The target was a bacterial DUF4377 domain-containing protein.

Target sequence: MTVHAMPYVLRKIIIADHQVDCVGVAPQSCLLTKPAEQANADWEYRYSGIEGFDFEPNYEYTLLIKNTPISNPPADASSIHSTLIKVIEKQKTKS

Starting minibinder sequence: DLYDLEIDIDKNYLKALIKKNPDKKIVRFRHGGRTIYLKFERDKKDPSKYHIRLYVAKDPSYTDFDEDDLDKFVVFEFTLDLNDN

The two are predicted to dock like this:
């Protein structure tokens, strides 16, 4: 008897202290993210939410998230489900 | 892709590792040329069941485990019943 399980991937990401207006399927707000190991990278737009994460403006976050593949995703939806595992750092920025 | 990684491990081997290491929370072993870290916790409601996480480094040359480096791993998570065959 063998183990069969879908793997998931853990990622460490930085979340900017503000959201931006963006267009996914329709107009929406996007988080700005980048890999924690690439702190000098340009911000990337993130259209999908992170389950368990409540964004608060004027804080920069470093998060550990869990990315799980979605079986048979809808054509207009993300193929990855993201869940907050841990807030590694939450730092207030100067307003 | 990292999501395409497959692990084919005998359930009885995992059960034996858990039984052999009753005071540990994490056990290291080799499988398929990779180092795997077995983390297990007994279910709070059913004492025959264990919540299992298998941590496999994204980079096969990475041989350490550190709770601060969890983002270096692919994880397989499942429940194991010690009484089920």
């Amino acid at each position: 008897m063998t183990v069969h399980a879908m793997p998931y991937v853990l990622r460490k990401i930085i979340i900017a202290d503000h959201q931006v207006d963006c267009v996914g399927v329709a107009p929406q707000s996007c988080l700005l993210t980048k890999p924690a190991e690439q702190a000098n990278a340009d911000w990337e737009y993130r259209y999908s939410g992170i389950e368990g994460f409540d964004f608060e403006p004027n804080y920069e976050y470093t998060l550990l998230i869990k990315n799980t593949p979605i079986s048979n995703p809808p054509a207009d939806a993300s193929s990855i489900h993201s869940t907050l595992i841990k807030v590694i750092e939450k730092q207030k920025t100067k307003s | 892709d990292l999501y395409d990684l497959e692990i084919d491990i005998d359930k009885n081997y995992l059960k034996a590792l858990i039984k052999k290491n009753p005071d540990k929370k994490i056990v290291r072993f080799r499988h398929g040329g990779r180092t795997i870290y077995l983390k297990f916790e007994r279910d709070k409601k059913d004492p025959s069941k264990y919540h299992i996480r298998l941590y496999v480094a994204k980079d096969p040359s990475y041989t350490d485990f550190d709770e601060d480096d969890l983002d270096k791993f692919v994880v397989f998570e499942f429940t194991l019943d010690l009484n089920d065959n």

Every structure and every judgment of binding below was predicted by computer, not measured.

## Mutant 1: positions 68, 74 and 77

Three swaps in the starting binder, aspartate 68 to serine, valine 74 to isoleucine and glutamate 77 to aspartate, lowered computed binding. Originally, Asp68 hydrogen-bonded through its backbone to target Lys12, Val74 rested on target Pro7, and Glu77 hydrogen-bonded to target Tyr8. The shorter aspartate may have fallen short of Tyr8, but the mutant could not be placed reliably. The starting binder remained the working design.

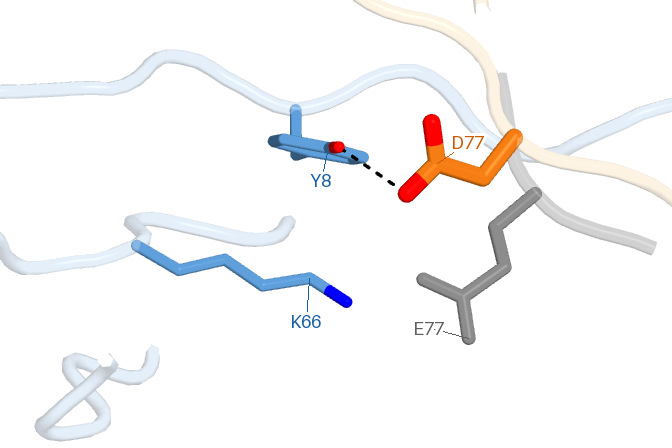
Glutamate 77 to aspartate near target Tyr8 and Lys66, with the old side chain gray, the new one orange and target residues blue. Here and below, any dashes link polar atoms that lie close in one sampled model; the text counts only contacts that most of the models share.

## Mutant 2: positions 68 and 70

Changing aspartate 68 to alanine and leucine 70 to tryptophan gave a mutant that underperformed in silico. Binder Leu70 had reached from a loop to target Leu64, a hydrophobic pairing that a bulky indole ring might have disrupted. With no dependable model of the complex, neither swap could be singled out.

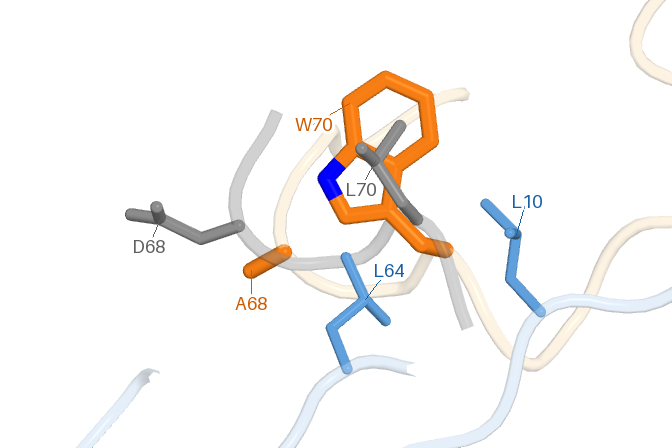
Leucine 70 to tryptophan and aspartate 68 to alanine, with target Leu10 and Leu64.

## Mutant 3: positions 8 and 75

Aspartate 8 to leucine, together with valine 75 to phenylalanine, ranked lower. Binder Asp8, in strand 1, had touched target Thr2. Val75, in the binder's strand 5, had hydrogen-bonded backbone to backbone with target Tyr8 while lying against that residue and Leu10. An aromatic ring may have crowded this strand pairing, although the mutant's placement was too uncertain to tell.

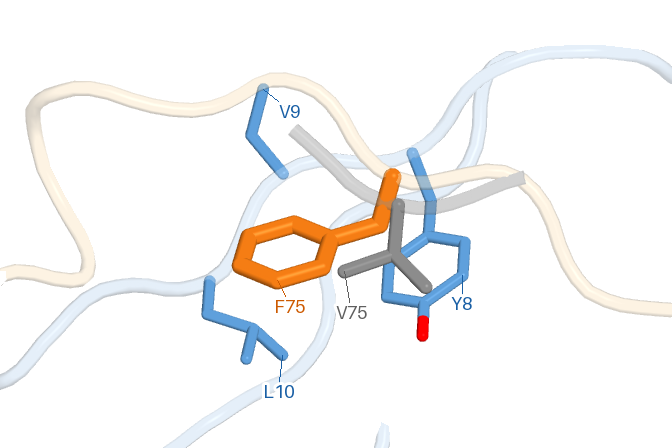
Valine 75 to phenylalanine beside target Tyr8, Val9 and Leu10.

## Mutant 4: positions 71, 73 and 76

With aspartate 71 to glutamate, phenylalanine 73 to tyrosine and phenylalanine 76 to tyrosine, the binder came out ahead in the prediction and became the working design. Like the aspartate, Glu71 lay against target Arg11 and Lys12, near the like charge of target Glu37. It also gained a hydrogen bond to the Lys12 backbone, plausibly through its longer reach.

Binder position 73 still only grazed the target, and Tyr76 kept the phenylalanine's contacts with target Ala5 and Pro7. Elsewhere, binder Leu2 spread onto target Pro7, Tyr8 and Pro69 as binder Tyr3 withdrew from target Val9, Asn67 and Pro69. The gain could not be assigned to any one swap.

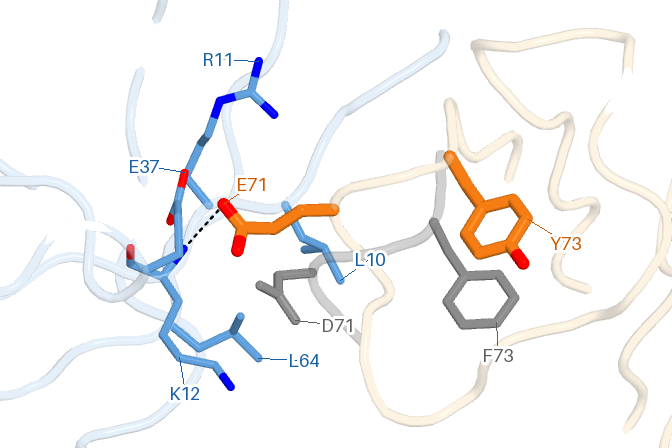
Aspartate 71 to glutamate and phenylalanine 73 to tyrosine, with target Leu10, Arg11, Lys12, Glu37 and Leu64.

## Mutant 5: position 2

The single swap of leucine 2 to aspartate was inferior to the working design by the score. The leucine had covered target Pro7, Tyr8, Val9, Thr68 and Pro69, whereas the aspartate merely brushed Val9. Binder Tyr3 picked up contacts there without making good the loss. This largely nonpolar patch probably disfavored a small charged group, which is costly to strip of water.

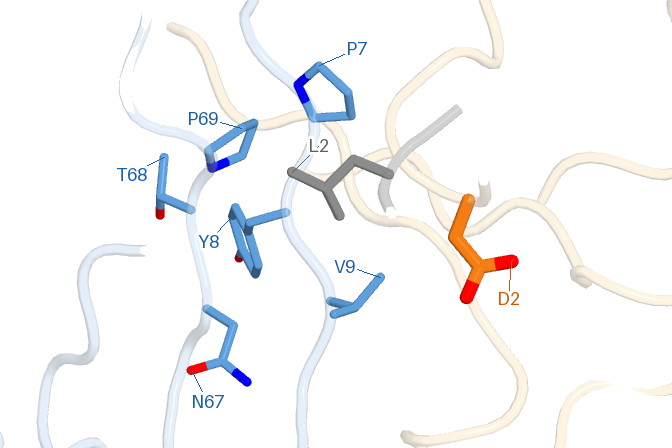
Leucine 2 to aspartate among target Pro7, Tyr8, Val9, Asn67, Thr68 and Pro69.

## Mutant 6: positions 5 and 9

After leucine 5 to tryptophan and isoleucine 9 to glycine, computed binding fell sharply. Binder Leu5 had touched target Pro69, and Ile9 had paired its backbone with target Val3. Glycine can make the same backbone bond, but its flexibility may have loosened strand 1. No credible complex emerged to separate that effect from the tryptophan's.

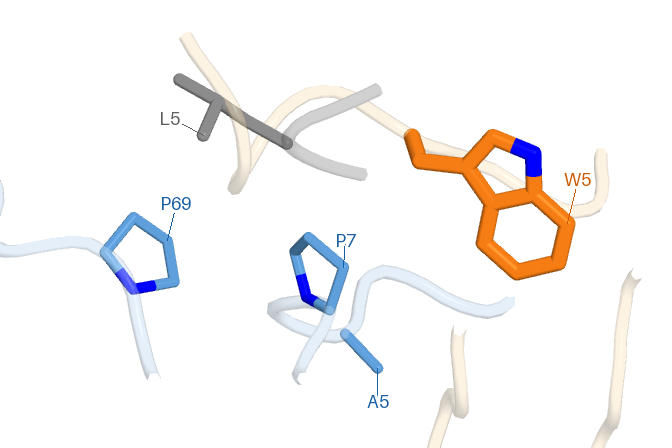
Leucine 5 to tryptophan, laid onto the earlier design's pose, with target Ala5, Pro7 and Pro69.

## Mutant 7: positions 77 and 78

The mutant carrying glutamate 77 to tryptophan and phenylalanine 78 to valine ranked far lower. Binder Glu77 had offered a hydrogen bond to target Tyr8, and Phe78 had covered target Val3 and Ala5. Losing the carboxylate, shrinking the hydrophobic cover, or both could have been responsible, but the new contacts could not be established.

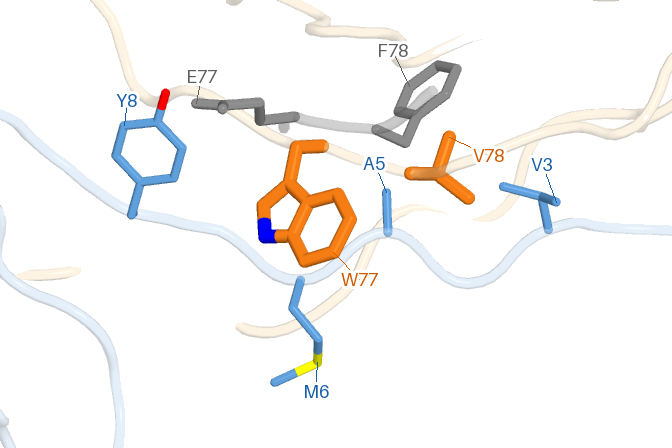
Glutamate 77 to tryptophan and phenylalanine 78 to valine, with target Val3, Ala5, Met6 and Tyr8.

## Mutant 8: positions 9 and 71

Isoleucine 9 to histidine, paired with glutamate 71 to aspartate, underperformed by a wide margin in silico. Histidine favors strands less than isoleucine does, which may have disturbed the pairing with target Val3. Shortening binder residue 71 may also have cost its hydrogen bond to target Lys12. The binder's position was too uncertain to check either idea.

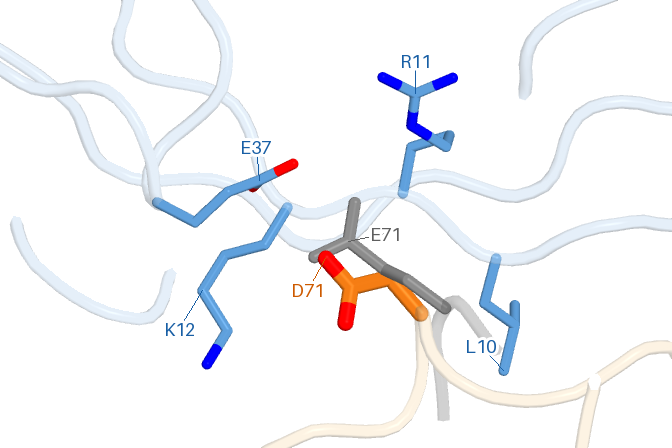
Glutamate 71 to aspartate near target Leu10, Arg11, Lys12 and Glu37.

## Mutant 9: positions 4, 9 and 71

Combining aspartate 4 to leucine, isoleucine 9 to valine and glutamate 71 to aspartate left the binder behind in the prediction. Its residue 4, previously only skimming target Pro7, now met target Pro69, and Val9 kept the backbone bond to target Val3. Binder Asp71, however, lost the hydrogen bond and hardly reached target Leu10 and Lys12, while binder Leu2 left target Pro7 and Tyr8. These losses may have outweighed new hydrogen bonds from strand 1 to target His4 and Ala5.

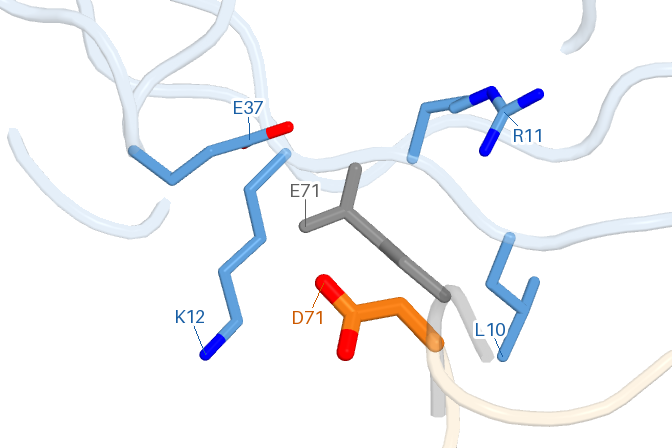
Glutamate 71 to aspartate, shown with target Leu10, Arg11, Lys12 and Glu37.

## Mutant 10: positions 2 and 70

Computed binding went down with leucine 2 to lysine and leucine 70 to lysine. Binder Leu2 had occupied the patch around target Val9 and Pro69, and Leu70 had leaned on target Leu10. Both swaps put charge where nonpolar contacts had been, a plausible penalty, though the mutant yielded no trustworthy arrangement.

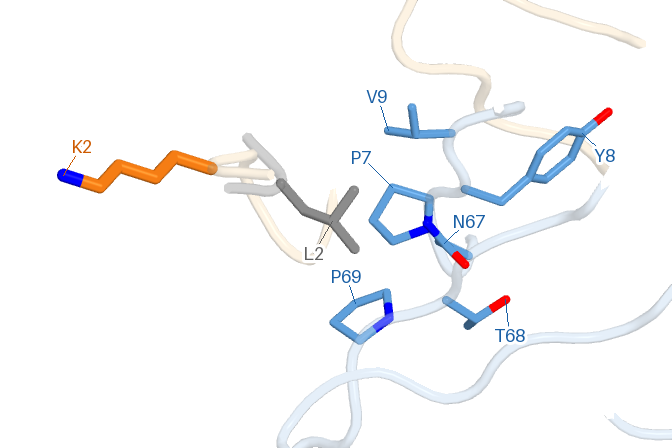
Leucine 2 to lysine beside target Pro7, Tyr8, Val9, Asn67, Thr68 and Pro69.

## Mutant 11: position 75

On its own, valine 75 to isoleucine was far superior by the score, and this mutant became the working design. The isoleucine kept the backbone bond and side-chain contact with target Tyr8, and reached target Leu10, which the valine no longer touched in the preceding working design. One extra carbon seemed to improve the fit while preserving a branched, strand-favoring shape.

Elsewhere, binder Glu6 met target Met6, binder Ile7 paired with the backbone of target Ala5, and binder Asp8 left target Thr2 to hydrogen-bond with His4. Mutant 9 had gained these contacts too, so they alone did not explain the improvement.

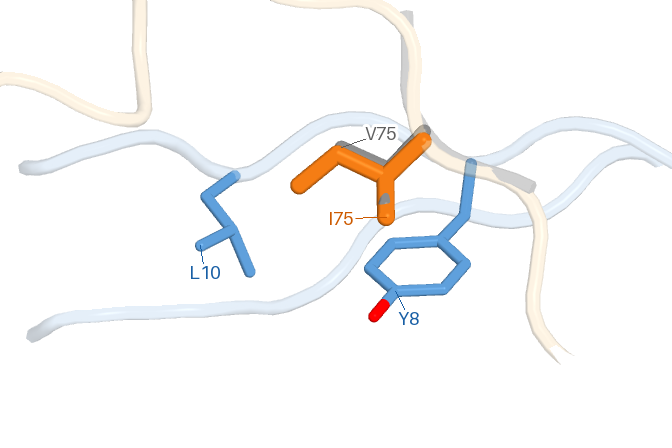
Valine 75 to isoleucine with target Tyr8 and Leu10.

## Mutant 12: positions 14 and 71

Leucine 14 to phenylalanine with glutamate 71 to glutamine ranked lower. Binder Gln71 preserved the glutamate's contacts with target Arg11 and Lys12 and removed the like charge near target Glu37. In the binder's first helix, residue 14 lost its faint touch on target Val3. Strand 1 also slipped, with binder Ile7 pairing with target Val3 instead of Ala5, which may have mattered more than the charge relief.

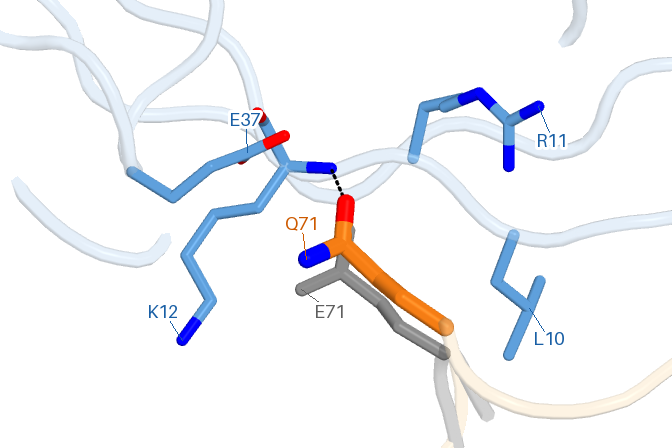
Glutamate 71 to glutamine with target Leu10, Arg11, Lys12 and Glu37.

## Mutant 13: positions 77 and 78

Swapping glutamate 77 to lysine and phenylalanine 78 to methionine sent computed binding steeply down. The first swap reversed the charge beside target Tyr8, and the second replaced a rigid ring over target Val3 and Ala5 with a flexible chain. As in mutant 7, no reliable complex was found and the two effects could not be separated.

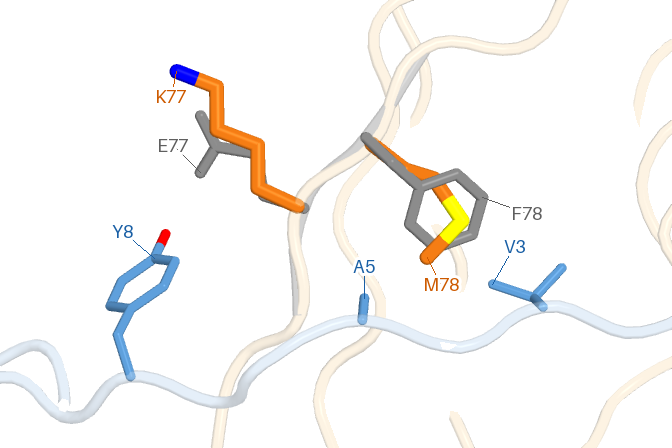
Phenylalanine 78 to methionine and glutamate 77 to lysine, with target Val3, Ala5 and Tyr8.

## Mutant 14: positions 7 and 73

With isoleucine 7 to glutamine and tyrosine 73 to isoleucine, the mutant came out far behind in the prediction. The whole binder sat differently. Its residue 7 gave up the backbone bond and packing with target Ala5 and only grazed target Lys12, while residue 73 moved from the fringe of target Tyr8 and Val9 onto Pro7. The nonpolar Ile7 may have helped hold the strands in register.

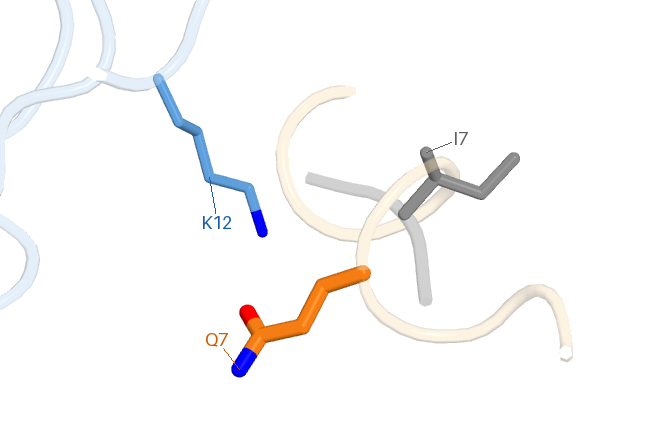
Isoleucine 7 to glutamine with target Lys12, the old binder laid onto the new pose.

## Mutant 15: position 75

Isoleucine 75 to tryptophan was far inferior by the score. The tryptophan retained the backbone bond to target Tyr8 and still lay against Tyr8 and Leu10, so the contacts did not explain the drop. Taken with valine, isoleucine and, less directly, phenylalanine at this position, the result suggested a site suited to a medium-sized branched side chain.

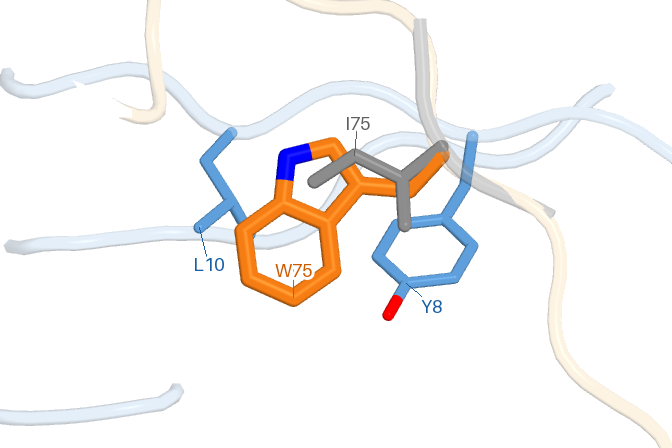
Isoleucine 75 to tryptophan with target Tyr8 and Leu10.

## Mutant 16: positions 3 and 71

Tyrosine 3 to lysine plus glutamate 71 to leucine outperformed the working design in silico and replaced it. Binder Tyr3 had touched target Pro69 and hydrogen-bonded to the backbone of target Ser79, whereas Lys3 made only glancing contact. Binder Leu71 gave up the hydrogen bond to target Lys12 but still lay along Arg11 and Lys12, added Leu10, and carried no charge near Glu37. Binder Val74 also gained target Val9.

Arginine and lysine have nonpolar stems, so a leucine can suit them. That was a plausible source of the gain, although neither swap was tested alone.

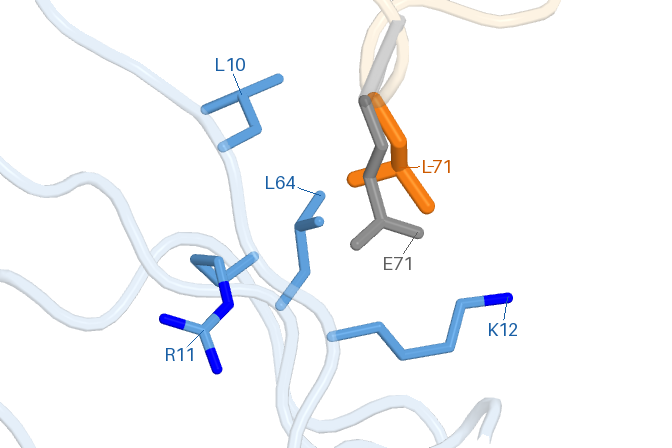
Glutamate 71 to leucine with target Leu10, Arg11, Lys12 and Leu64.

## Mutant 17: positions 2, 12 and 71

The set of leucine 2 to asparagine, asparagine 12 to leucine and leucine 71 to isoleucine ranked much lower. Binder Asn2 abandoned the leucine's broad patch, including target Pro7, Val9, Pro69 and Ile80, echoing mutant 5. Binder Ile71 kept target Leu10 but lost Arg11 and Lys12, and binder residue 12 had no lasting target contact in either form. The pairing of binder Ile7 with target Ala5 also vanished, so several losses probably added up.

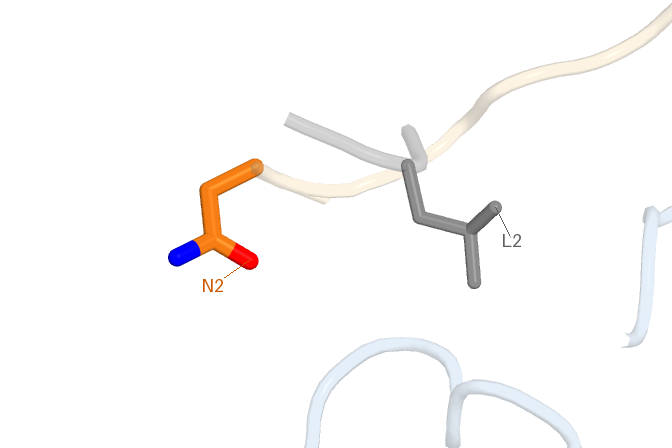
Leucine 2 to asparagine, the old binder laid onto the new pose, with no target residue close enough to draw.

## Mutant 18: positions 8 and 77

Aspartate 8 to glycine and glutamate 77 to threonine together brought a large fall in computed binding. Binder Asp8 had hydrogen-bonded to target His4, and Glu77 to target Tyr8. Removing both carboxylates may have weakened the hold of both strands at once, though the mutant could not be positioned with any certainty.

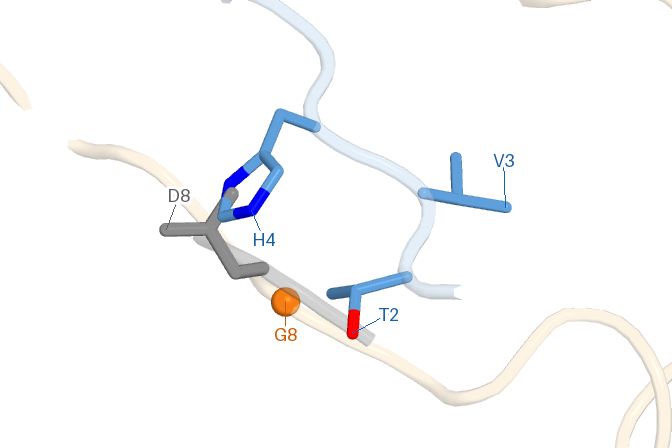
Aspartate 8 to glycine near target Thr2, Val3 and His4.

## Mutant 19: positions 58 and 74

Lysine 58 to tyrosine with valine 74 to isoleucine ranked about level with the working design, which was kept. Binder Lys58 had rested on target Val9, while the tyrosine only skimmed Val9 and Arg11. Binder Ile74 retained target Pro7 but lost Val9, and binder Leu70 left target Leu10. These contacts appeared dispensable, unless the swaps offset each other.

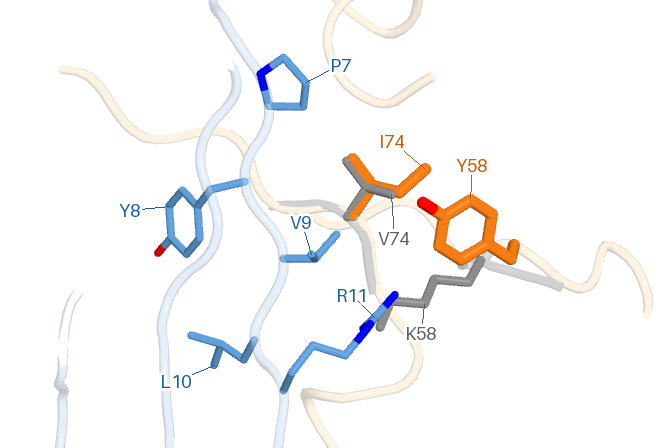
Valine 74 to isoleucine and lysine 58 to tyrosine, with target Pro7, Tyr8, Val9, Leu10 and Arg11.

## The overall best and its lessons

Mutant 16 was the best design, ranking far higher than the start with a confidently predicted interface. Relative to the start, it carried tyrosine 3 to lysine, aspartate 71 to leucine, phenylalanine 73 to tyrosine, valine 75 to isoleucine and phenylalanine 76 to tyrosine.

Final sequence: DLKDLEIDIDKNYLKALIKKNPDKKIVRFRHGGRTIYLKFERDKKDPSKYHIRLYVAKDPSYTDFDEDDLLKYVIYEFTLDLNDN

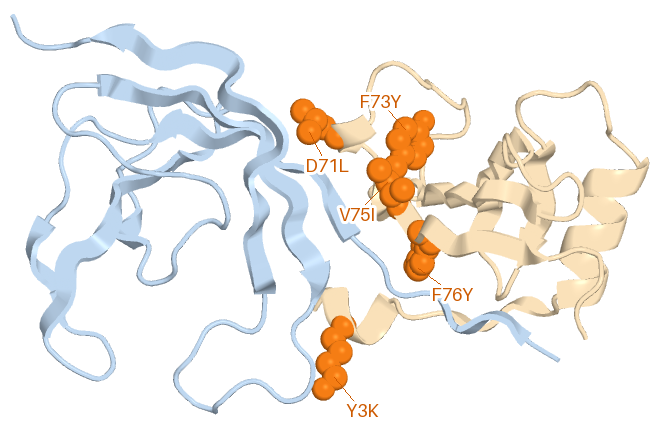
The whole final complex, with the target pale blue, the binder pale orange and side chains that differ from the start as orange spheres.

The predictions favored a binder that paired its backbone with the target's N-terminal stretch: binder Lys11, Ile9, Ile7 and Ile75 with target Met1, Val3, Ala5 and Tyr8, respectively. Branched nonpolar side chains suited the strand positions, with the clearest evidence for isoleucine at 75. Leucine at binder position 2 covered the patch around target Pro7, Val9 and Pro69, and leucine at 71 lay along target Leu10, Arg11 and Lys12. Aromatic rings at binder positions 76 and 78 spanned target Val3, Ala5 and Pro7, while binder Asp8 and Glu77 supplied hydrogen bonds to target His4 and Tyr8.

The predictions argued most directly against aspartate at binder position 2 and tryptophan at 75. Combined swaps also cautioned against other polar residues at 2, glycine in strand 1, polar replacements for Ile7 or Ile9, and changes to Glu77 or Phe78.